# Side-chain swaps in a minibinder against FlbT

The starting design, a 93-residue helical minibinder, lay across a largely helical surface of the flagellar protein FlbT from Rhodobacterales.

Target sequence: MALRLTLKPNEKIVVNGCVIRNADRRQLLTIENHADIVRGVDLLDESEAGTPVKNVYYFIQSCLLRPDIRDELVPVIQKDLAKLVPIFHEEIGGHIFEAANHVSGRDFYKAMRALRPLIKYEARLLEMLQSKDAETTAAE

Starting binder: DKKFEEMIDKFKNGELKKLRKLIKKYGGSKELYYNVAYFLIWAAVAVNDTDDEGRIELIKEVFIDVLSDFLEAQGVKAEPFESLFRKVFKEAQ

A model of the two together, with the target as the first chain:
């Protein structure tokens, strides 16, 4: 099944763990058969790992991109995921459990996908908290 | 996510202000404050959502461990924060 991707200038994507950087022009690629694709917007920089959830996501991403450190990182990832499970509601904890299962199976792409909804939810909560804080400061 | 918003309102003029002052006192950034605050409120919601005393105690124990490790990784000693965290959980119950 073919997939068509439009790449922005200088956009990075990851295809089956291989990092590809587009040149300085917009490009259209066709991926002729199945591949695990991570778009640049779903990649975290090291500086963006500022929450416990994002930190674990970044470690999983590192396992995807760096096969040489997987055996060292997998135990750390599983420990960190296990710590997060009790804090979240059963439904949200399901995303963490799914990610842990995929890490055990060395499917780091699917583990990252399992955590994306949690990261999006976290971003909404942070925005709400920041909005409430700005409202209070403005009233003073 | 109405519960989260209500929990913010419950603590915003008290324990969240104290948290902001503590973060600043110990050299933490405004960004660190928001990251700690949201996680604390989320844990408070989790504590409020259950009547199971075993689960409540587990949430408290794990949250303090996770946040302490996170604060220490950011160069902020966690010890001064523990009483504030425990007070938030008690008030959330």
């Amino acid at each position: 099944m073919a997939l068509r991707l439009t790449l922005k200038p200088n956009e990075k994507i990851v295809v089956n763990g291989c990092v590809i950087r587009n040149a300085d022009r917009r490009q259209l690629l066709t991926i002729e058969n199945h591949a695990d694709i991570v778009r640049g917007v779903d990649l975290l920089d090291e500086s963006e790992a500022g929450t416990p959830v994002k930190n674990v996501y970044y470690f999983i991403q590192s396992c995807l991109l760096r096969p040489d450190i997987r055996d060292e990182l997998v135990p750390v990832i599983q420990k960190d995921l296990a710590k997060l499970v009790p804090i979240f509601h059963e439904e949200i904890g399901g995303h963490i459990f799914e990610a842990a299962n995929h890490v055990s199976g060395r499917d780091f792409y699917k583990a990252m996908r399992a955590l994306r909804p949690l990261i999006k939810y976290e971003a909404r909560l942070l925005e709400m908290l920041q909005s409430k804080d700005a409202e209070t400061t403005a009233a003073e | 996510d109405k519960k989260f918003e209500e929990m913010i309102d419950k603590f915003k003029n008290g324990e969240l202000k104290k948290l902001r002052k503590l973060i600043k006192k110990y050299g933490g950034s405004k960004e660190l404050y928001y990251n700690v605050a949201y996680f604390l409120i989320w844990a408070a919601v989790a504590v409020n959502d259950t009547d199971d005393e075993g689960r409540i105690e587990l949430i408290k124990e794990v949250f303090i461990d996770v946040l302490s490790d996170f604060l220490e990784a950011q160069g902020v000693k966690a010890e001064p924060f523990e009483s504030l965290f425990r007070k938030v959980f008690k008030e959330a119950q």

All structures and binding changes described here were predicted by computation, not observed in experiments.

Binder helix 3 occupied the middle of the interface, setting Phe39 and Trp42 against the nonpolar patch around target Phe88, and Tyr34 and Tyr38 along the target helix bearing Glu122 and Asp133. Helix 1 met that same target helix, while helix 4 covered FlbT's Pro52, Lys83, Pro86 and Ile87. Each new design added two swaps to the best so far, the incumbent, and was compared with it.

## The central helix and its neighbors

Phe39Lys/Asp69Trp gave a large predicted loss. Phe39 had rested against target Pro52, Ile87 and Phe88, and Asp69 had paired with target Lys83. The variant could not be placed reliably, but burying a charge and removing a salt bridge were both plausible costs.

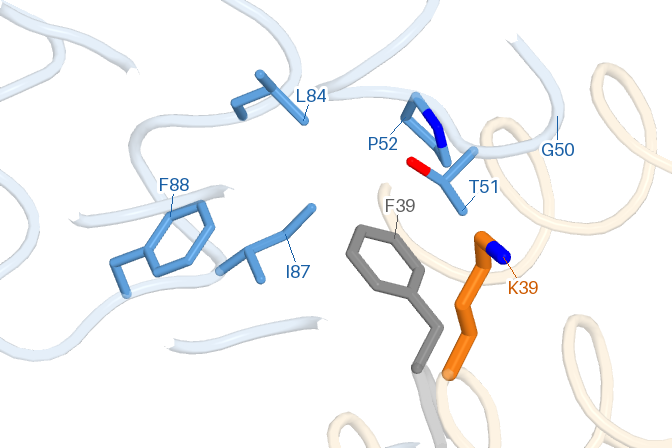
Phe39Lys beside target Pro52, Ile87 and Phe88, with the old side chain gray, the new one orange and target residues blue. Each close-up shows one of several predicted models, with close polar atoms joined by dashes; the discussion ignores those that don't recur across predictions.

Asn35Gln/Arg55Glu left predicted binding about the same. Gln35 preserved a hydrogen bond to the backbone of target Gly50, whereas Glu55 gave up arginine's bond to the backbone of target Pro86, which therefore seemed dispensable.

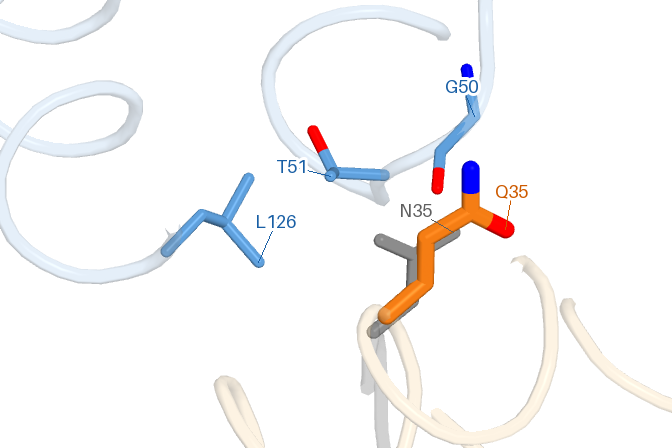
Asn35Gln with target Gly50, Thr51 and Leu126.

Tyr34Asn/Tyr38Lys was inferior by the score. Asn34 touched target Leu126 but no longer reached Leu129, Gln130 or Asp133. Lys38 exchanged a hydrogen bond to target Glu122 for a salt bridge and lost target Thr51. The new charge pair apparently could not replace the broad surfaces of two rings.

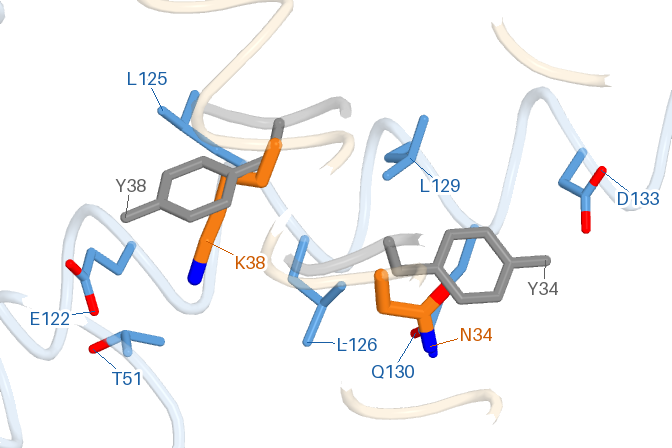
Tyr34Asn/Tyr38Lys with target Glu122, Leu126, Leu129 and Asp133.

With Ile8Glu/Phe39Trp, predicted binding was greatly reduced, and no dependable pose emerged. Ile8 had lain against target Met128, Leu129 and Lys132. A carboxylate may have suited that mostly nonpolar spot poorly, or tryptophan may have overfilled the site of Phe39.

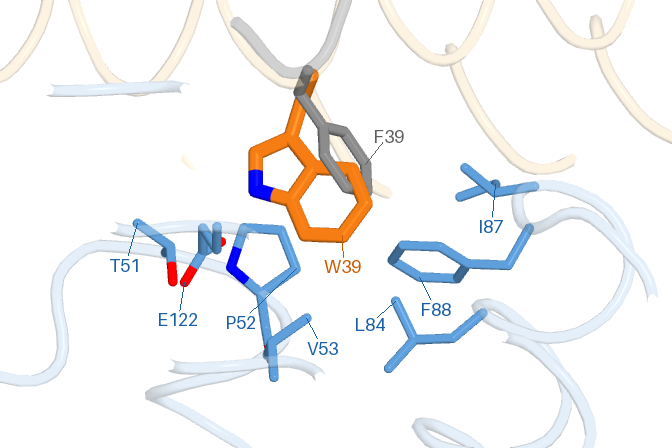
Phe39Trp among target Pro52, Leu84, Ile87 and Phe88.

## The flanking helices

Arg55Val/Phe63Ile tied with the incumbent. Val55 made no lasting contact, again suggesting that the hydrogen bond to target Pro86 mattered little. Ile63 met target Ile87 as phenylalanine had, so that contact needed no ring.

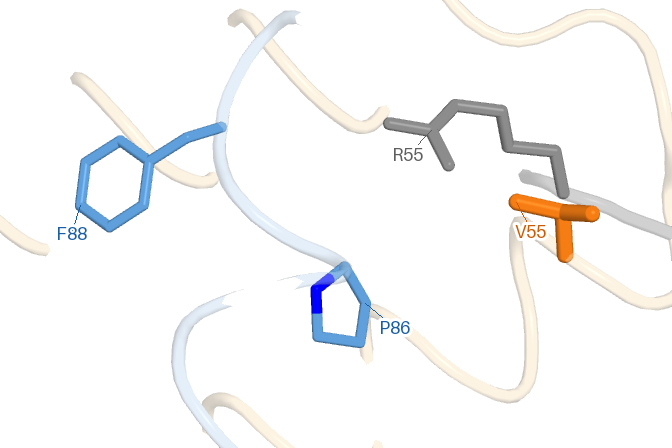
Arg55Val near target Pro86 and Phe88.

Phe4Val/Ile59Phe was far inferior by the score. Phe4 had covered target Leu125, and Ile59 target Pro86. Lost coverage at one site or crowding at the other could have been responsible, but the modelled complex was too uncertain to tell.

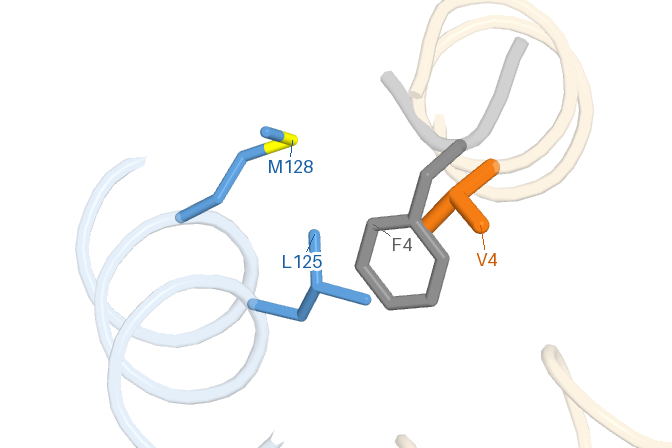
Phe4Val with target Leu125 and Met128.

Asp1Glu/Phe4Ile brought a predicted loss. Glu1 traded a hydrogen bond with target Tyr121 for a salt bridge with target Arg124, while Ile4 kept target Leu125 and added Met128. These contacts offered no clear explanation.

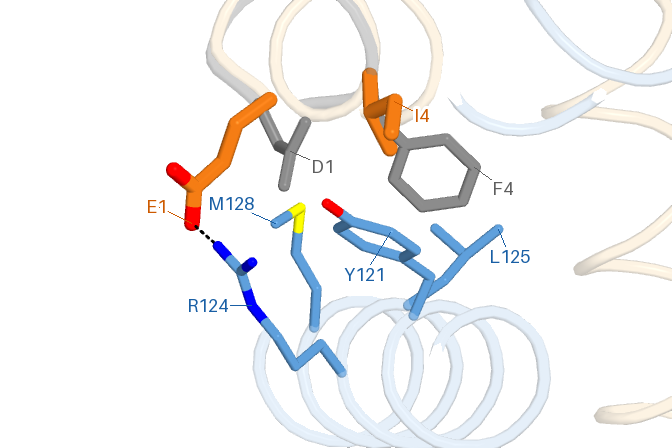
Asp1Glu/Phe4Ile with target Tyr121, Arg124, Leu125 and Met128.

Predicted binding was essentially unchanged by Asp49Gln/Val62Tyr. Gln49 only grazed target His89, to which aspartate had been hydrogen-bonded. Tyr62 retained target Lys83 and met Pro86 in place of Ile87, suggesting room for a large side chain.

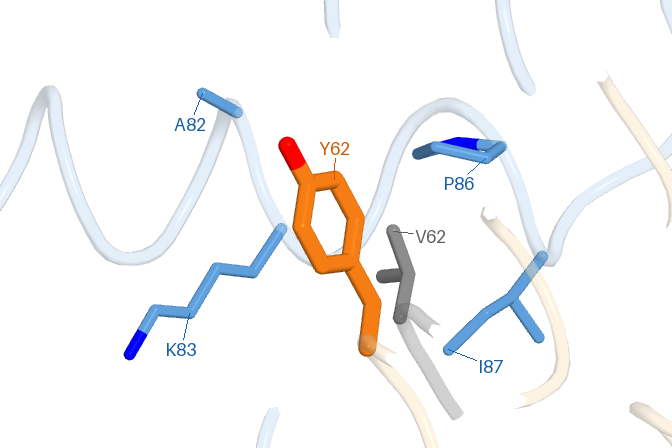
Val62Tyr with target Lys83, Pro86 and Ile87.

Glu5Asp/Phe63Asn produced a large predicted loss and no trustworthy placement. Glu5 had touched target Met128 and paired with target Lys132, which a shorter acid might struggle to reach. Asn63 may also have put a polar amide against nonpolar target Ile87.

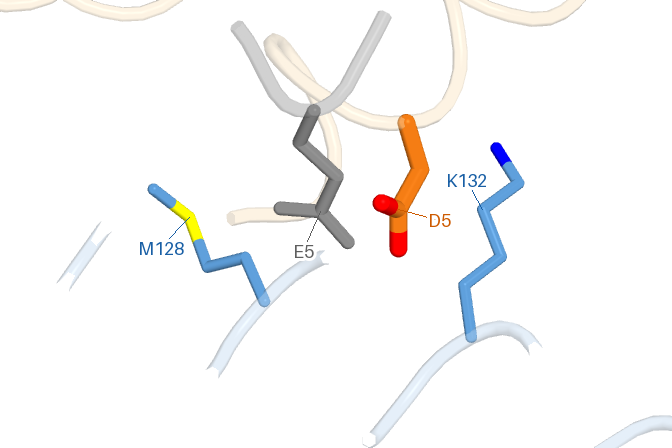
Glu5Asp with target Met128 and Lys132.

Asp49Ser/Val66Glu made little difference to the score. Ser49 let go of target His89. Glu66 left target Pro52 and approached the like-charged target Asp80, while binder Asp65 lost its salt bridge to target Lys83. This edge seemed forgiving of unfavorable changes.

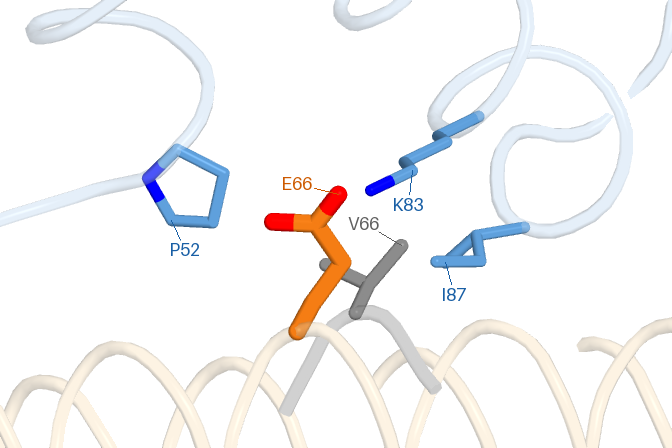
Val66Glu with target Pro52, Lys83 and Ile87.

Ile8Thr/Val62Leu reduced predicted binding. The smaller, more polar Thr8 retained target Lys132 but lost Met128 and Leu129. Leu62 shifted from target Lys83 and Ile87 to Pro86, where binder Arg55 and Leu58 lost their contacts. Either disturbance could have contributed.

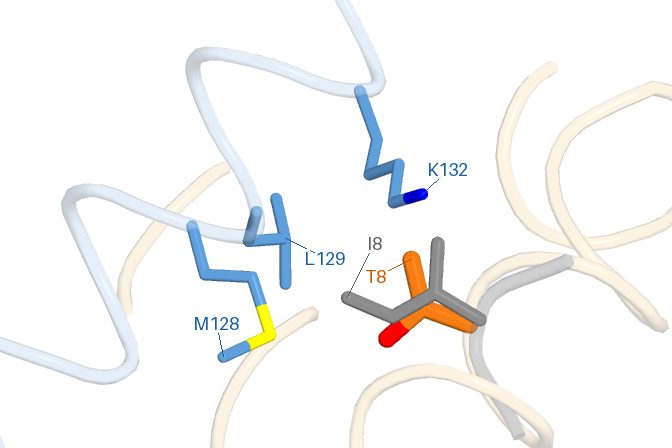
Ile8Thr with target Met128, Leu129 and Lys132.

## Around the rim

Asp9Gln/Asn35Thr scored about level with the incumbent, still the starting design. Gln9 surrendered the salt bridge to target Lys132, perhaps cheaply because binder Glu5 also supplied one. Thr35 maintained the hydrogen bond to target Gly50.

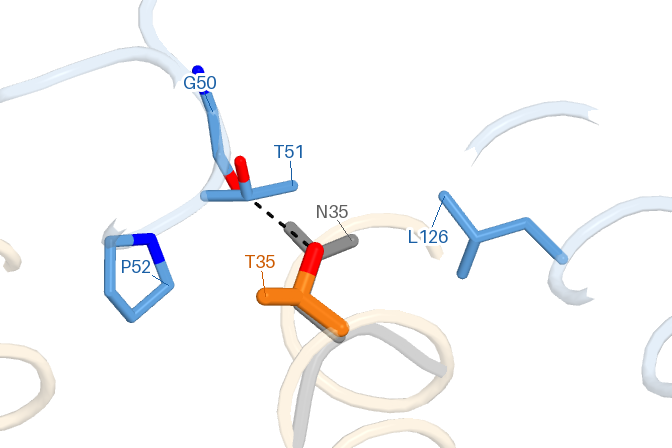
Asn35Thr with target Gly50, Thr51 and Pro52.

Val62Ser/Phe70Met was superior by the score and became the incumbent. Ser62 only brushed target Lys83 and Pro86, where valine had leaned on Lys83 and Ile87. Met70 kept target Pro52 but released Gly50 and Thr51. Reduced contact did not itself explain the predicted gain, though smaller or more flexible side chains may have let helix 4 settle better.

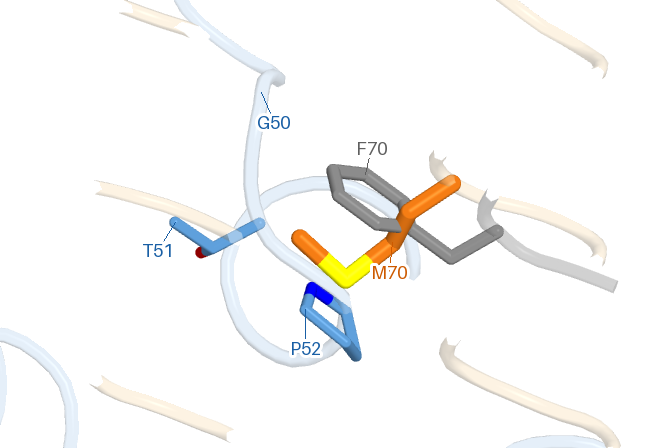
Phe70Met with target Gly50, Thr51 and Pro52.

On this new background, Phe4Ile/Lys12Ile left predicted binding roughly unchanged. Ile4 held target Leu125 and exchanged Met128 for Tyr121. Ile12 removed a positive charge near target Lys132 and reached target Asp133 and Thr136, possibly offsetting a cost of losing the ring at position 4.

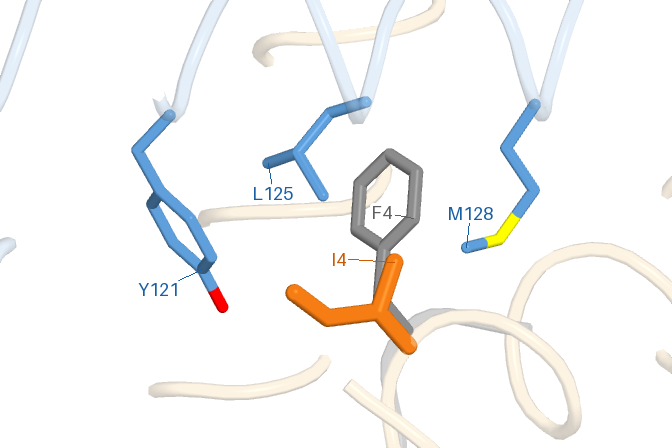
Phe4Ile with target Tyr121, Leu125 and Met128.

A predicted loss followed Phe4Ile/Ala37Phe. Ile4 preserved contact with target Leu125 and Met128, and Phe37 engaged target Leu129 more fully than alanine had. Binder Arg55 lost its hydrogen bond, but that had been tolerated before, so the cause remained unclear.

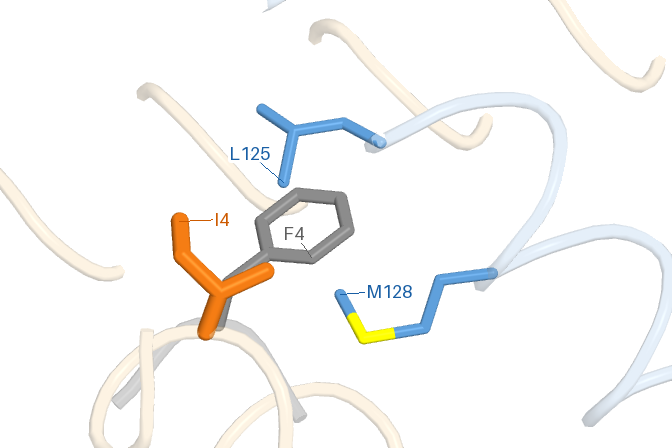
Phe4Ile with target Leu125 and Met128.

Arg55Lys/Phe63Ala greatly improved predicted binding, and both swaps were carried forward. Lys55 gave up arginine's contacts with target Pro86 and His89, while Ala63 still touched target Ile87. Since earlier designs replacing Arg55 had been neutral, relief of crowding at position 63 was a reasonable inference, although neither swap was tested alone.

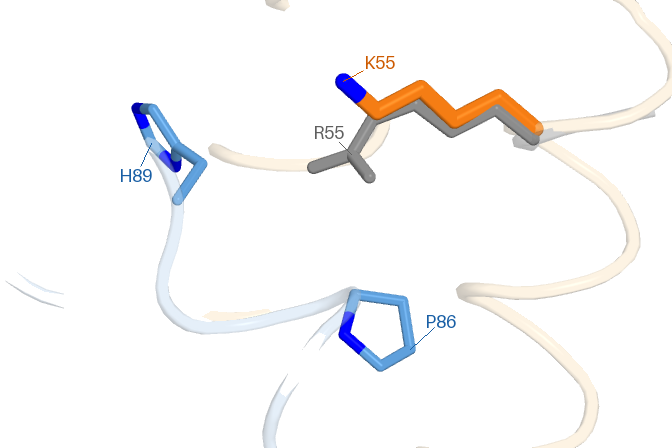
Arg55Lys near target Pro86 and His89.

## Helix 2 and the polar contacts

Leu16Phe/Tyr34Thr was far inferior to this incumbent by the score. Leu16 had skimmed target Leu129, and Tyr34 had spanned target Leu129, Gln130 and Asp133. Neither replacement held a contact, and binder Arg20 lost its salt bridge to target Asp133. As with Asn34, a short side chain probably could not fill in for tyrosine, though Phe16 may have shared the blame.

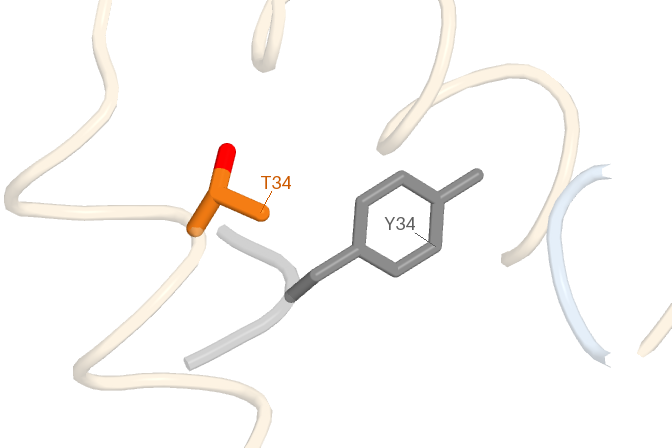
Tyr34Thr, with the old binder laid onto the new pose and no target residue near enough to draw.

Arg20Lys/Asp65Glu brought no appreciable predicted change. Lys20 still paired with target Asp133, and Glu65 with target Lys83, suggesting that exact shape mattered little when charge was conserved.

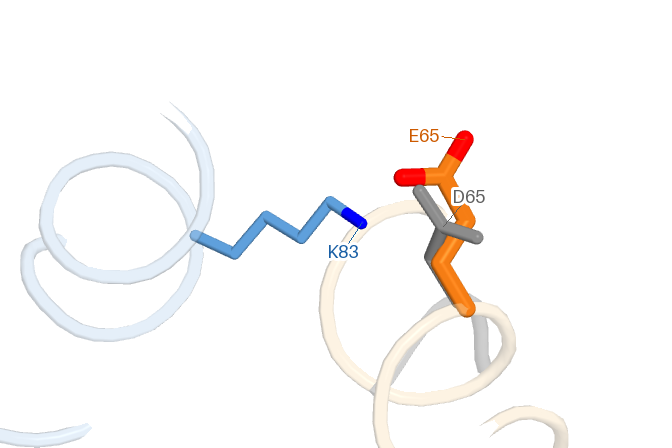
Asp65Glu with target Lys83.

With Lys12Ser/Asn35Gln, predicted binding held steady. Ser12 removed the like charge near target Lys132 but formed no stable contact. Gln35 stayed against target Gly50 and Thr51 without the backbone hydrogen bond. The effects were presumably small or cancelled out.

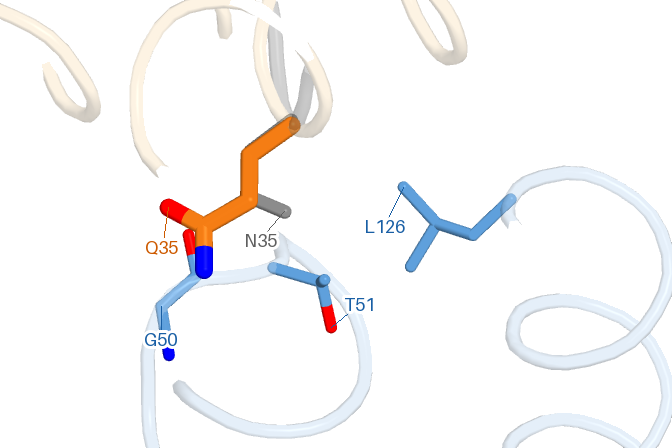
Asn35Gln with target Gly50, Thr51 and Leu126.

## What the FlbT surface wants

The best design overall carried Arg55Lys/Val62Ser/Phe63Ala/Phe70Met, all in helix 4, and was far superior to the start by the score.

Final binder: DKKFEEMIDKFKNGELKKLRKLIKKYGGSKELYYNVAYFLIWAAVAVNDTDDEGKIELIKESAIDVLSDMLEAQGVKAEPFESLFRKVFKEAQ

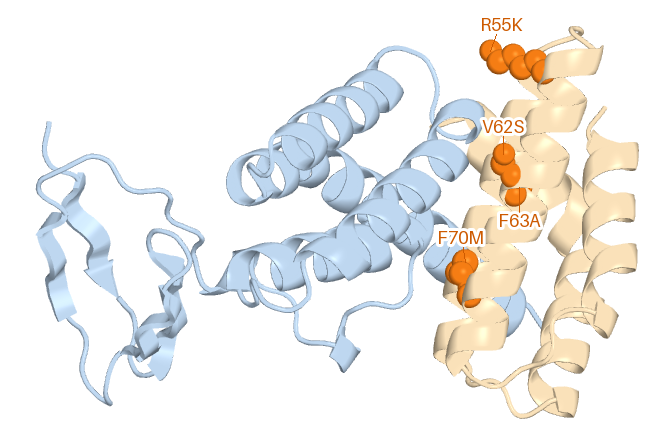
The whole final complex, with the target pale blue, the binder pale orange and side chains that differ from the start as orange spheres.

The predictions favored an aromatic center on binder helix 3. Tyr34 and Tyr38 covered target leucines while hydrogen-bonding to target Asp133 and Glu122, respectively. Phe39 and Trp42 lay against target Ile87 and Phe88, although Trp42 was never varied. On helix 1, they favored keeping hydrophobic Phe4 and Ile8 against target Leu125, Met128 and Leu129.

On helix 4, the predicted preference was for less bulk: small, nonpolar Ala63 together with Lys55, and Ser62 together with flexible Met70. Charged partners for target Lys83, Lys132 and Asp133 lined the rim, where binder positions 9, 12, 35, 49 and 55 tolerated change.

The predictions argued against replacing the central tyrosines with short or charged residues, putting charge or extra bulk at position 39, and placing polar groups at positions 8 and 63. Shrinking Phe4 while enlarging Ile59 was also disfavored. Because every swap came with a partner, each of these preferences remained an inference from pairs.